The target is the cytochrome c oxidase copper chaperone from Puccinia.

Target sequence: MEAAQTQKVRTPPPEKLKPCCACPETKRVRDDCFLRYGPPDESKESTIKCAELIAAHRACMAQHGFNI

Starting minibinder: SKEEKFEIYKMREFLRNALKEVSKSKEFKKDFKEFRKELLKLKTKEEIKDLIKEFFEKQKEKYPKYFEGLSADLFRRLFYVLFIQDELDLLLNN

Predicted complex (target, then binder):
């Protein structure tokens, strides 16, 4: 299902994804971790407990040109 | 734990469904556009979090059945993590 990246009907899917939609799997697992332990700006625990998930999502986003 | 993962899943789905239903409203679409416009003017994470809570309180008054049982702080946390954090981090890093 690639419909999310076409919601504006402005781009074909492969090269111009929105940040919300570029890396859905890594985003979901990282977000679940943040919801469990608190987001990083409110909790030091999440930066420790979610570190691998943060790195994986950051790496995936970087492949699409999004530097988070 | 398995119970914690199920509760997180339920919170995500609750918020997603509530936003899906209120997004059918022309009034909500207008309010959301204004909210985004104001959000882009803000310079700090604390100002952004306050605006999200203010937006939620306004929407809870208009659509109480969709947001029943959800506090402004929980909404802010869910909404920020799910929808704001990556876009904000991109803006601050670029």
């Amino acid at each position: 299902m690639e419909a999310a990246q076409t919601q504006k009907v402005r781009t074909p899917p492969p090269e111009k994804l929105k940040p919300c939609c570029a890396c859905p799997e890594t985003k979901r697992v990282r977000d679940d971790c943040f919801l469990r332990y608190g987001p990083p700006d409110e909790s030091k625990e999440s930066t420790i407990k979610c570190a691998e998930l943060i790195a994986a999502h950051r790496a995936c986003m970087a492949q699409h040109g999004f530097n988070i | 734990s398995k119970e914690e993962k199920f509760e997180i899943y339920k919170m995500r789905e609750f918020l997603r469904n509530a936003l899906k239903e209120v997004s059918k409203s022309k009034e909500f679409k207008k309010d959301f556009k204004e909210f985004r416009k104001e959000l882009l003017k803000l310079k700090t994470k604390e100002e952004i979090k306050d605006l999200i809570k203010e937006f939620f309180e306004k929407q809870k008054e208009k659509y109480p059945k969709y947001f029943e049982g959800l506090s402004a702080d929980l909404f802010r946390r869910l909404f920020y993590v799910l929808f704001i954090q990556d876009e904000l981090d991109l803006l601050l890093n670029n």

All structures and binding outcomes here are computational predictions, and none has been measured.

## Round 1: D73->E

D73, on binder helix 4, has no steady contact with the target. Grafting D73->E onto the starting design improves its predicted grip, and this variant becomes the incumbent. E73 makes no steady contact either, though binder K49 now packs against target E42. The contacts don't really explain the gain.

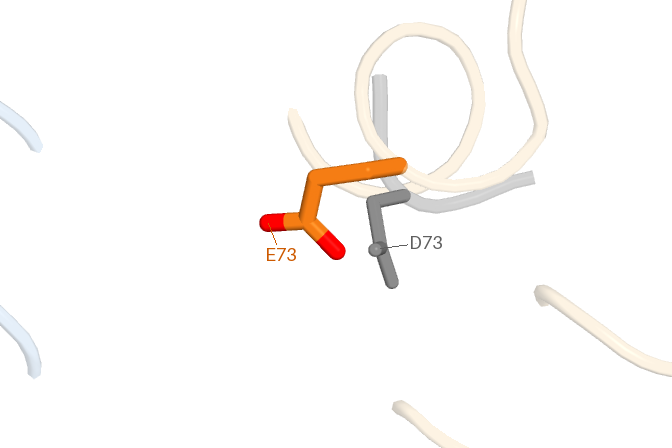
D73->E with no target residue close enough to draw; close-ups show the old side chain in gray, the new one in orange and target residues in blue. The close-ups each come from a single predicted structure, whose polar contacts are dashed; the discussion ignores those that don't recur across predictions.

## Round 2: I8->L

I8, on binder helix 1, packs against target L35 and R36. After I8->L, the binder is predicted to hold on more loosely than the incumbent does. L8 keeps L35 but loses R36, and binder E4's salt bridge to R36 goes too. Leucine branches farther from the backbone than isoleucine, which probably suits this spot less well.

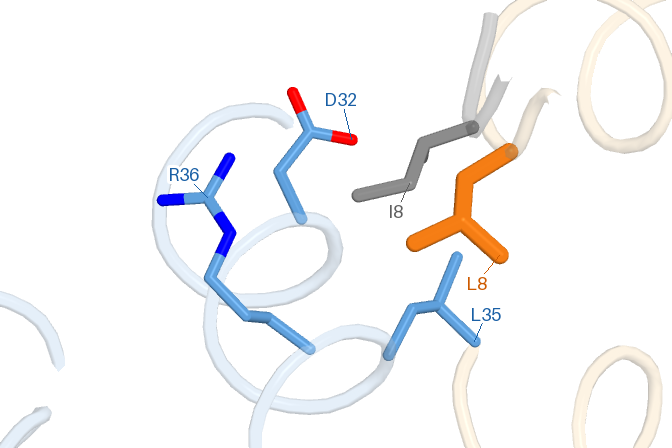
I8->L with target D32, L35 and R36.

## Round 3: V81->I

V81, on binder helix 4, sits against target D31, F34, L35 and P39. V81->I is expected to leave affinity about intact, so the incumbent stays. I81 touches the same residues, suggesting that this mostly hydrophobic patch has room for an extra methyl group but gains little from it.

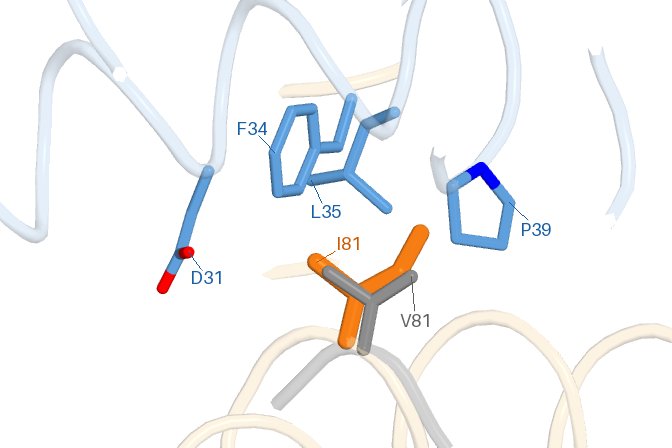
V81->I with target D31, F34, L35 and P39.

## Round 4: E4->Q + K5->Y + I8->L + R77->D

Binder E4 forms a salt bridge with target R36, K5 grazes R36, I8 packs on L35 and R36, and R77 hydrogen-bonds to the L35 backbone. These swaps, three on helix 1 and one on helix 4, weaken predicted binding.

The pose shifts. Y5 finds target G38 and P39, but Q4 has no steady partner, L8 keeps only L35, and D77 puts a negative charge near target E42, which loses its salt bridge to binder R76. Repulsion may contribute, though I8->L already costs something alone.

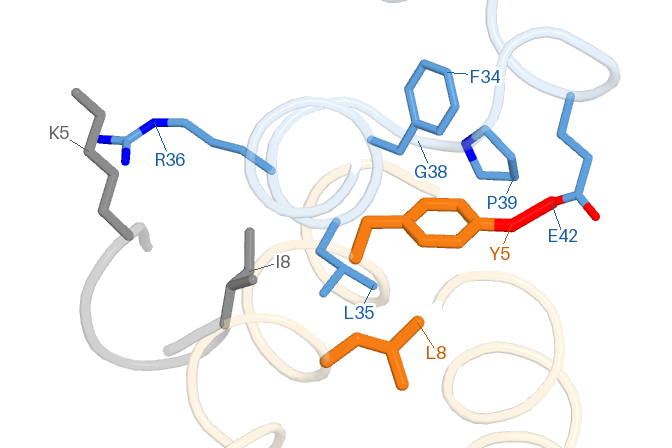
K5->Y and I8->L with target F34, L35, R36, G38, P39 and E42, the old binder laid onto the new pose.

## Round 5: L90->I

L90, near the end of binder helix 4, rests on target P19, F66, N67 and I68. Binding-wise, the L90->I variant is predicted to be essentially unchanged, and it isn't kept. I90 gives up N67 but retains the hydrophobic partners, while binder D86 picks up target I68. Either isomer seems able to cover this patch.

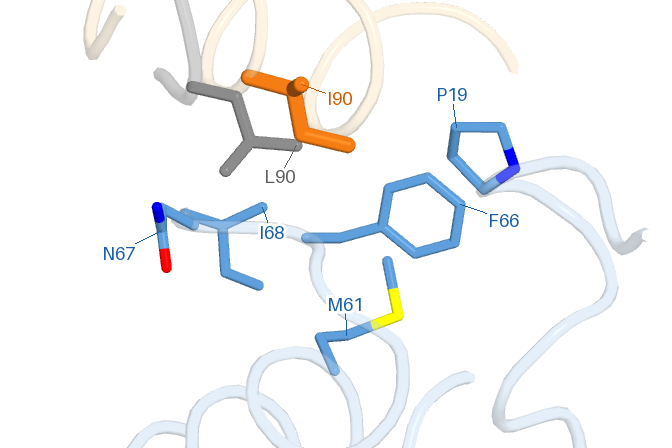
L90->I with target P19, M61, F66, N67 and I68, the old binder laid onto the new pose.

## Round 6: L78->F + Y80->F + L90->T + N93->D

On binder helix 4, L78 packs on target L35, Y80 on P39, and L90 on the patch around F66, while N93 hydrogen-bonds to the N67 backbone. Grafting these swaps onto the incumbent greatly loosens its predicted grip.

No reliable pose emerges, so there are no new contacts to read. Threonine offers less hydrophobic surface, and aspartate lacks asparagine's hydrogen-bond donor, but neither can be singled out.

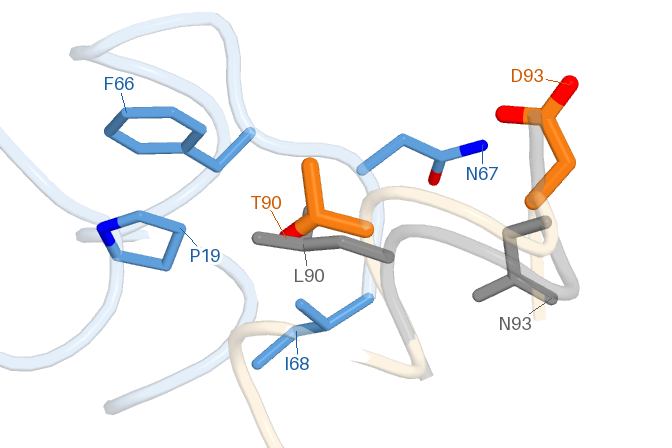
L90->T and N93->D with target P19, F66, N67 and I68.

## Round 7: I8->Y + R12->K + D86->E + L90->K

Binder I8 touches target L35 and R36, and R12 lies against R28 and pairs with D32. D86 forms a salt bridge with R30 and a hydrogen bond with H57, and L90 covers the F66 patch. After these swaps, the modelled binder holds on far more loosely than the incumbent.

Its placement is too uncertain to interpret. Lysine on a hydrophobic patch is one suspect, and even the charge-preserving swaps alter the geometry available for salt bridges.

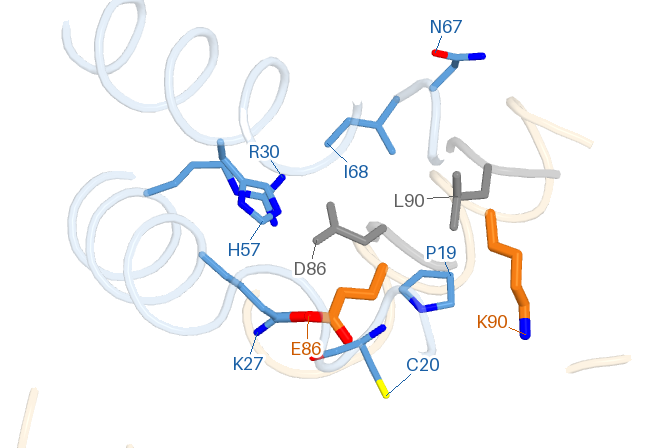
D86->E and L90->K with target P19, C20, K27, R30, H57, N67 and I68.

## Round 8: V22->L + L74->F + V81->I + L90->I

Binder V22 (helix 1) and L74 (helix 4) have no steady target contact, while V81 and L90 occupy the patches around target F34 and F66. This combination is expected to raise affinity substantially, and it becomes the incumbent, carrying E73 along.

L22 and F74 also make no steady contact, I81 keeps valine's partners, and I90 drops only N67. Binder Y80 now packs against target D41 and hydrogen-bonds to it. Both isoleucine swaps are neutral alone, so the gain presumably involves L22, F74 or the swaps acting together. Better packing within the binder could position helix 4 more favorably, but nothing isolates that effect.

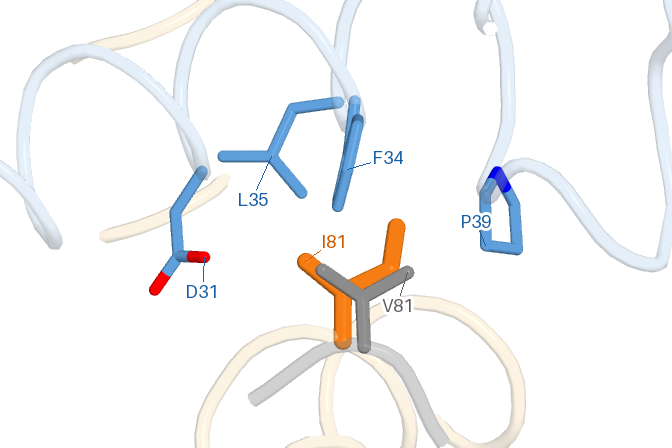
V81->I with target D31, F34, L35 and P39.

## Round 9: K49->L + Y80->F + D86->N + I90->T

K49, on binder helix 3, forms salt bridges with target D41 and E42. Y80 contacts P39 and D41, D86 engages R30, H57 and I68, and I90 packs on P19, F66 and I68. Spread over helices 3 and 4, these swaps sharply weaken predicted binding.

The prediction settles on no trustworthy pose. Charges, a hydrogen-bonding hydroxyl and hydrophobic surface all disappear at once, so the blame can't be divided.

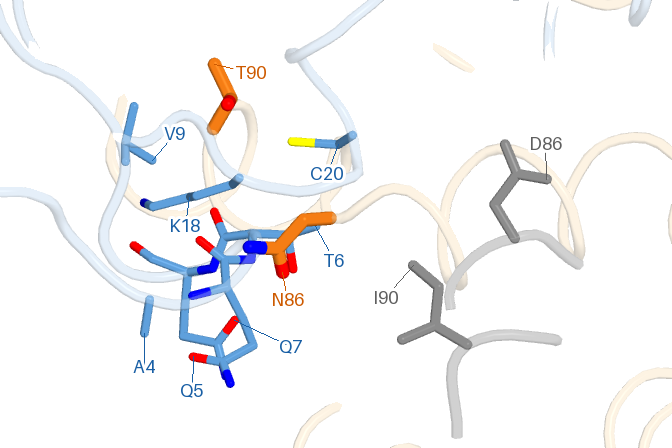
I90->T and D86->N, the variant laid onto the earlier pose, with target A4, Q5, T6, Q7, V9, K18 and C20.

## Round 10: K43->S + F74->K + R76->F + I81->Y

Binder K43, in a loop, and F74 have no steady target contact. R76 pairs with target E42, and I81 fills the F34 patch. In predicted binding, this variant is severely impaired.

It can't be placed with confidence. Plausibly F76 forfeits the salt bridge, Y81 crowds the patch or K74 disturbs the binder's own packing.

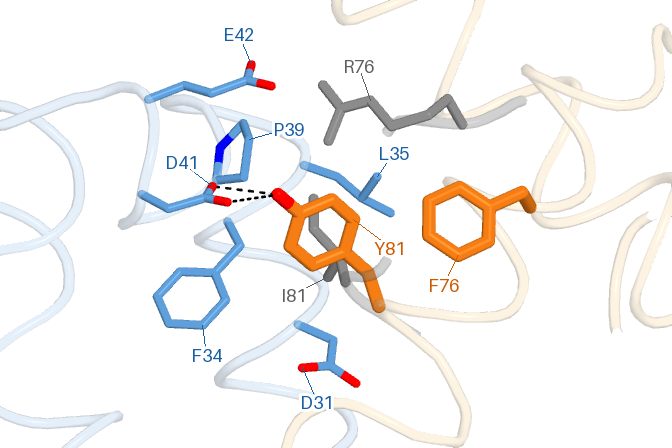
I81->Y and R76->F with target D31, F34, L35, P39, D41 and E42.

## Round 11: K49->Y

Binder K49 pairs with both D41 and E42 in the target's acidic loop. Grafting K49->Y onto the incumbent loosens its modelled grip a great deal. Y49 hydrogen-bonds to D41, but the pose shifts and binder Y80 leaves target P39. Binder R77 picks up E42 without rescuing the design. A neutral hydroxyl is probably a poor substitute for a positive charge beside neighboring carboxylates.

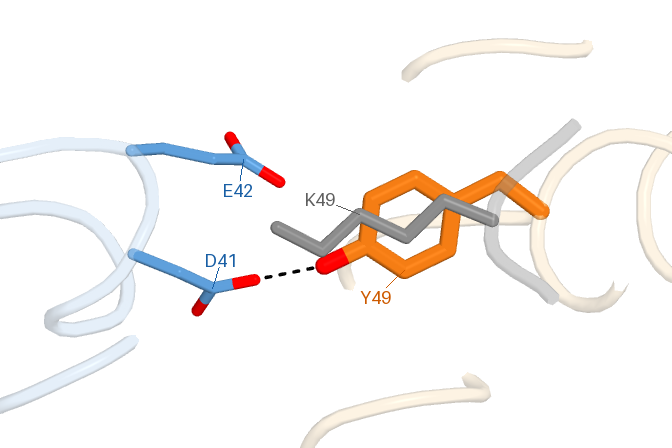
K49->Y with target D41 and E42.

## Round 12: K45->E + I81->F + D86->E + N93->S

Binder K45 (helix 3) lies against target D41, I81 fills the F34 patch, D86 engages R30, H57 and I68, and N93 holds N67. After these swaps, the binder is predicted to hold on much more loosely than the incumbent.

No dependable pose is found. E45 could repel the acidic loop, F81 may be too bulky, and E86 and S93 change the reach of polar contacts, but none is tested alone.

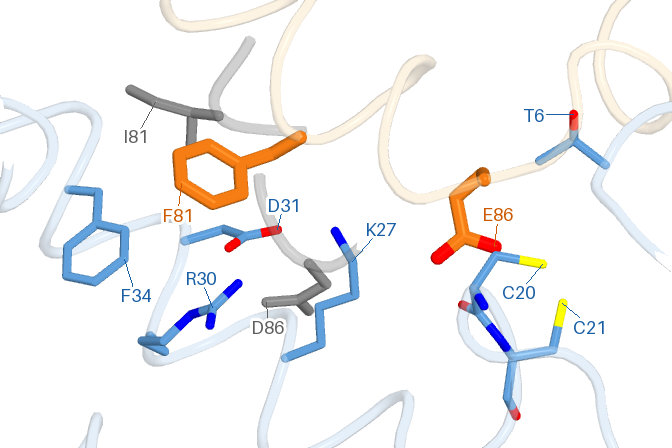
D86->E and I81->F, the variant laid onto the earlier pose, with target T6, C20, C21, K27, R30, D31 and F34.

## Round 13: R76->V

R76, on binder helix 4, forms a salt bridge with target E42. R76->V is expected to lower affinity steeply. V76 makes no steady contact, the pose shifts, and binder K49 stops packing on E42. Binder R77 pairs with E42 instead, apparently without compensating. The loop likely needs a long, positive side chain at this particular position, and valine's weaker helix preference may add to the cost.

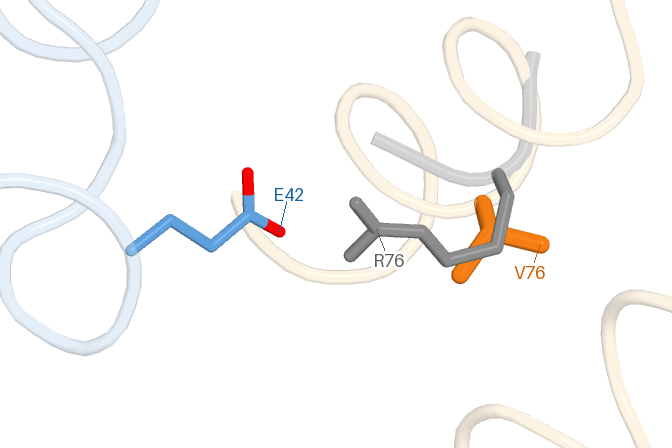
R76->V with target E42.

## Round 14: I8->V + R12->E + R77->Y + L78->R

Binder I8 packs on target D32, L35 and R36. R12 pairs with D32, touches L35 and hydrogen-bonds to the R28 backbone. R77 only brushes the stretch from F34 to E42, and L78 rests on L35. These swaps, split between helices 1 and 4, greatly weaken predicted binding.

The complex is too uncertain to show new contacts. E12 would face a like charge in D32, and R78 would put a charge against hydrophobic L35, though their separate effects are unknown.

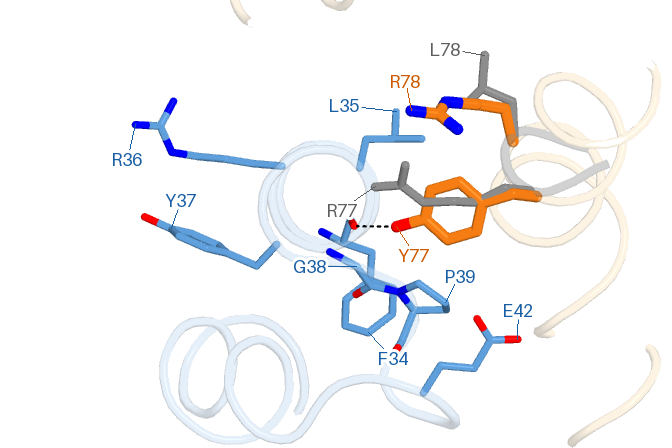
R77->Y and L78->R with target F34, L35, R36, Y37, G38, P39 and E42.

## Round 15: E4->I + K49->L + L82->I + I90->L

Binder E4 pairs with target R36, and K49 with D41 and E42. L82 packs on D31 and hydrogen-bonds through its backbone to K27, while I90 covers the F66 patch. Binding-wise, the modelled variant is badly impaired.

I4 still touches R36 but can't form a salt bridge, L49 only skims D41, and I82 keeps K27 but loses D31. L90 regains N67, while binder Y80 loses P39 and its hydrogen bond to D41. Given round 11, the missing charge at 49 is a likely contributor.

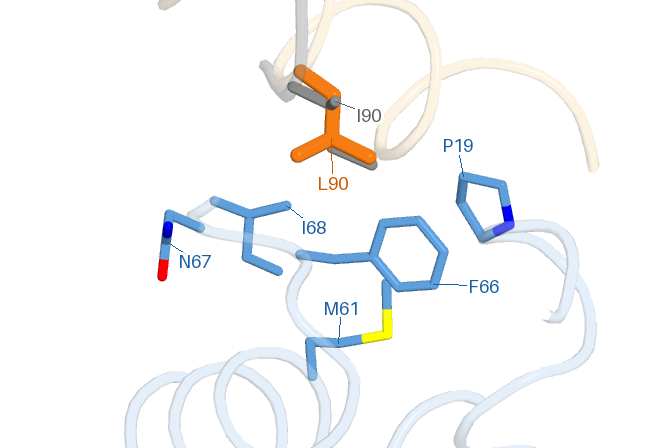
I90->L with target P19, M61, F66, N67 and I68.

## Round 16: I8->L

In the current incumbent, I8 packs against target D32, L35 and R36. Grafting I8->L onto this background loosens the predicted grip. L8 retains D32 and L35 but misses R36, and binder E4 stops packing there too. The echo of round 2 suggests that isoleucine's shape helps keep helix 1 against R36.

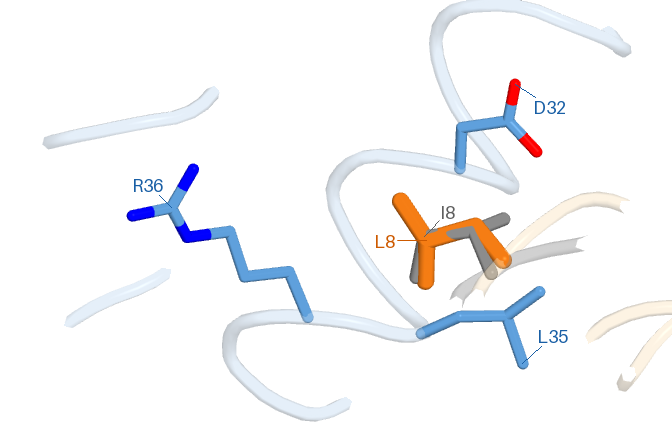
I8->L with target D32, L35 and R36.

## Round 17: I81->L

Binder I81 contacts target D31, F34, L35 and P39. After I81->L, the binder is predicted to hold on more loosely than the incumbent. The pose shifts, and L81 loses P39 while gaining a backbone hydrogen bond to K27. New contacts, including binder F74 with target L35 and binder D86 with target K27, don't make up the loss. Valine and isoleucine both reach P39, so branching next to the backbone probably matters here.

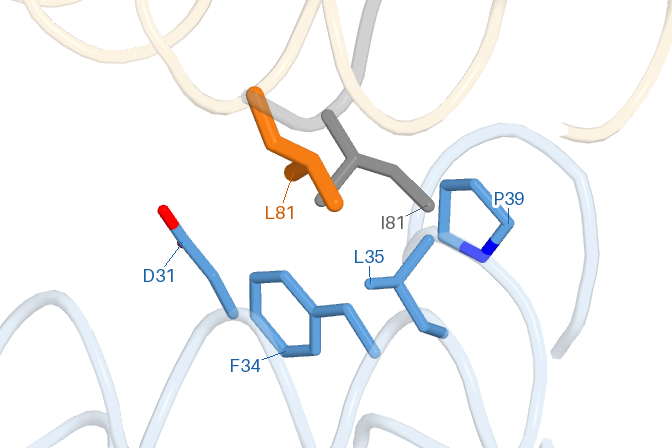
I81->L with target D31, F34, L35 and P39.

## Round 18: D86->N

Binder D86 forms a salt bridge with target R30, hydrogen-bonds to H57 and packs on I68. D86->N is expected to lower affinity drastically. N86 has no steady contact, the pose shifts, and even distant binder E4 loses target R36. Asparagine is nearly the same size as aspartate, so the negative charge is probably what anchors this spot.

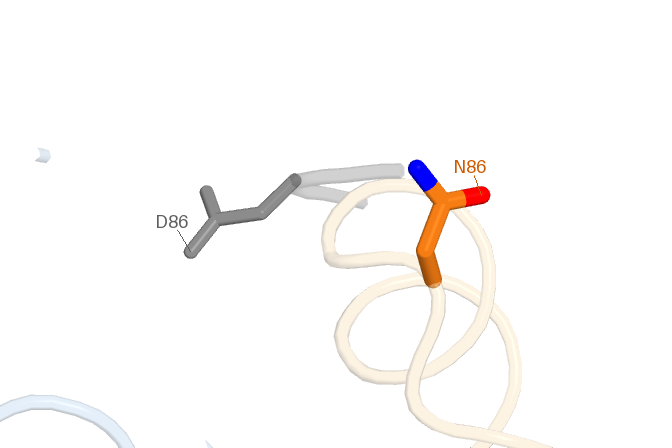
D86->N, the old binder laid onto the new pose, with no target residue close enough to draw.

## The final design

The best design is the round 8 incumbent, V22->L + D73->E + L74->F + V81->I + L90->I. It has a confidently modelled interface and is predicted to bind far better than the start.

Final sequence: SKEEKFEIYKMREFLRNALKELSKSKEFKKDFKEFRKELLKLKTKEEIKDLIKEFFEKQKEKYPKYFEGLSAEFFRRLFYILFIQDELDILLNN

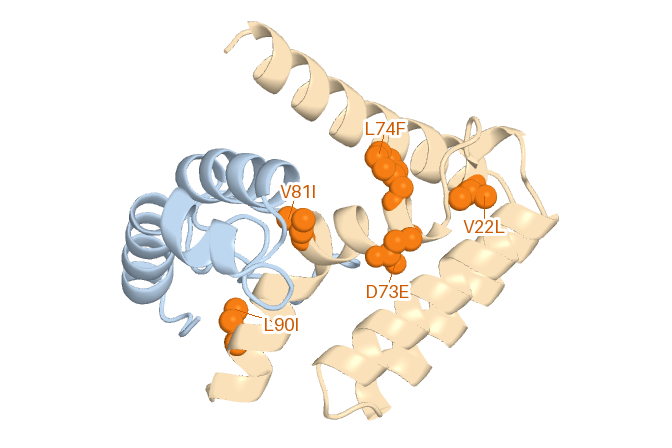
The final complex, with the target in pale blue, the binder in pale orange and the side chains that differ from the start as orange spheres.

The predictions favor a binder that matches the target's charges. The clearest cases are K49 and R76 facing the target's D41/E42 loop, and D86 facing target R30 and H57. A single neutral replacement at any of these carries a large predicted cost. Binder E4, R12, Y80 and N93 add polar contacts with target R36, D32, D41 and N67 respectively, but none is varied alone.

The hydrophobic sites favor medium-sized aliphatic side chains. Position 8 prefers isoleucine against target L35 and R36, position 81 takes valine or isoleucine against F34, L35 and P39, and position 90 takes leucine or isoleucine against P19, F66 and I68. Keep E73, and keep L22 and F74 together with I81 and I90, since that gain appears only as a set.

The predictions argue against leucine at 8 or 81 and against removing the charge at 49, 76 or 86. Aromatics at 8 or 81 and polar residues at 90 also look risky, though that evidence comes only from combined swaps.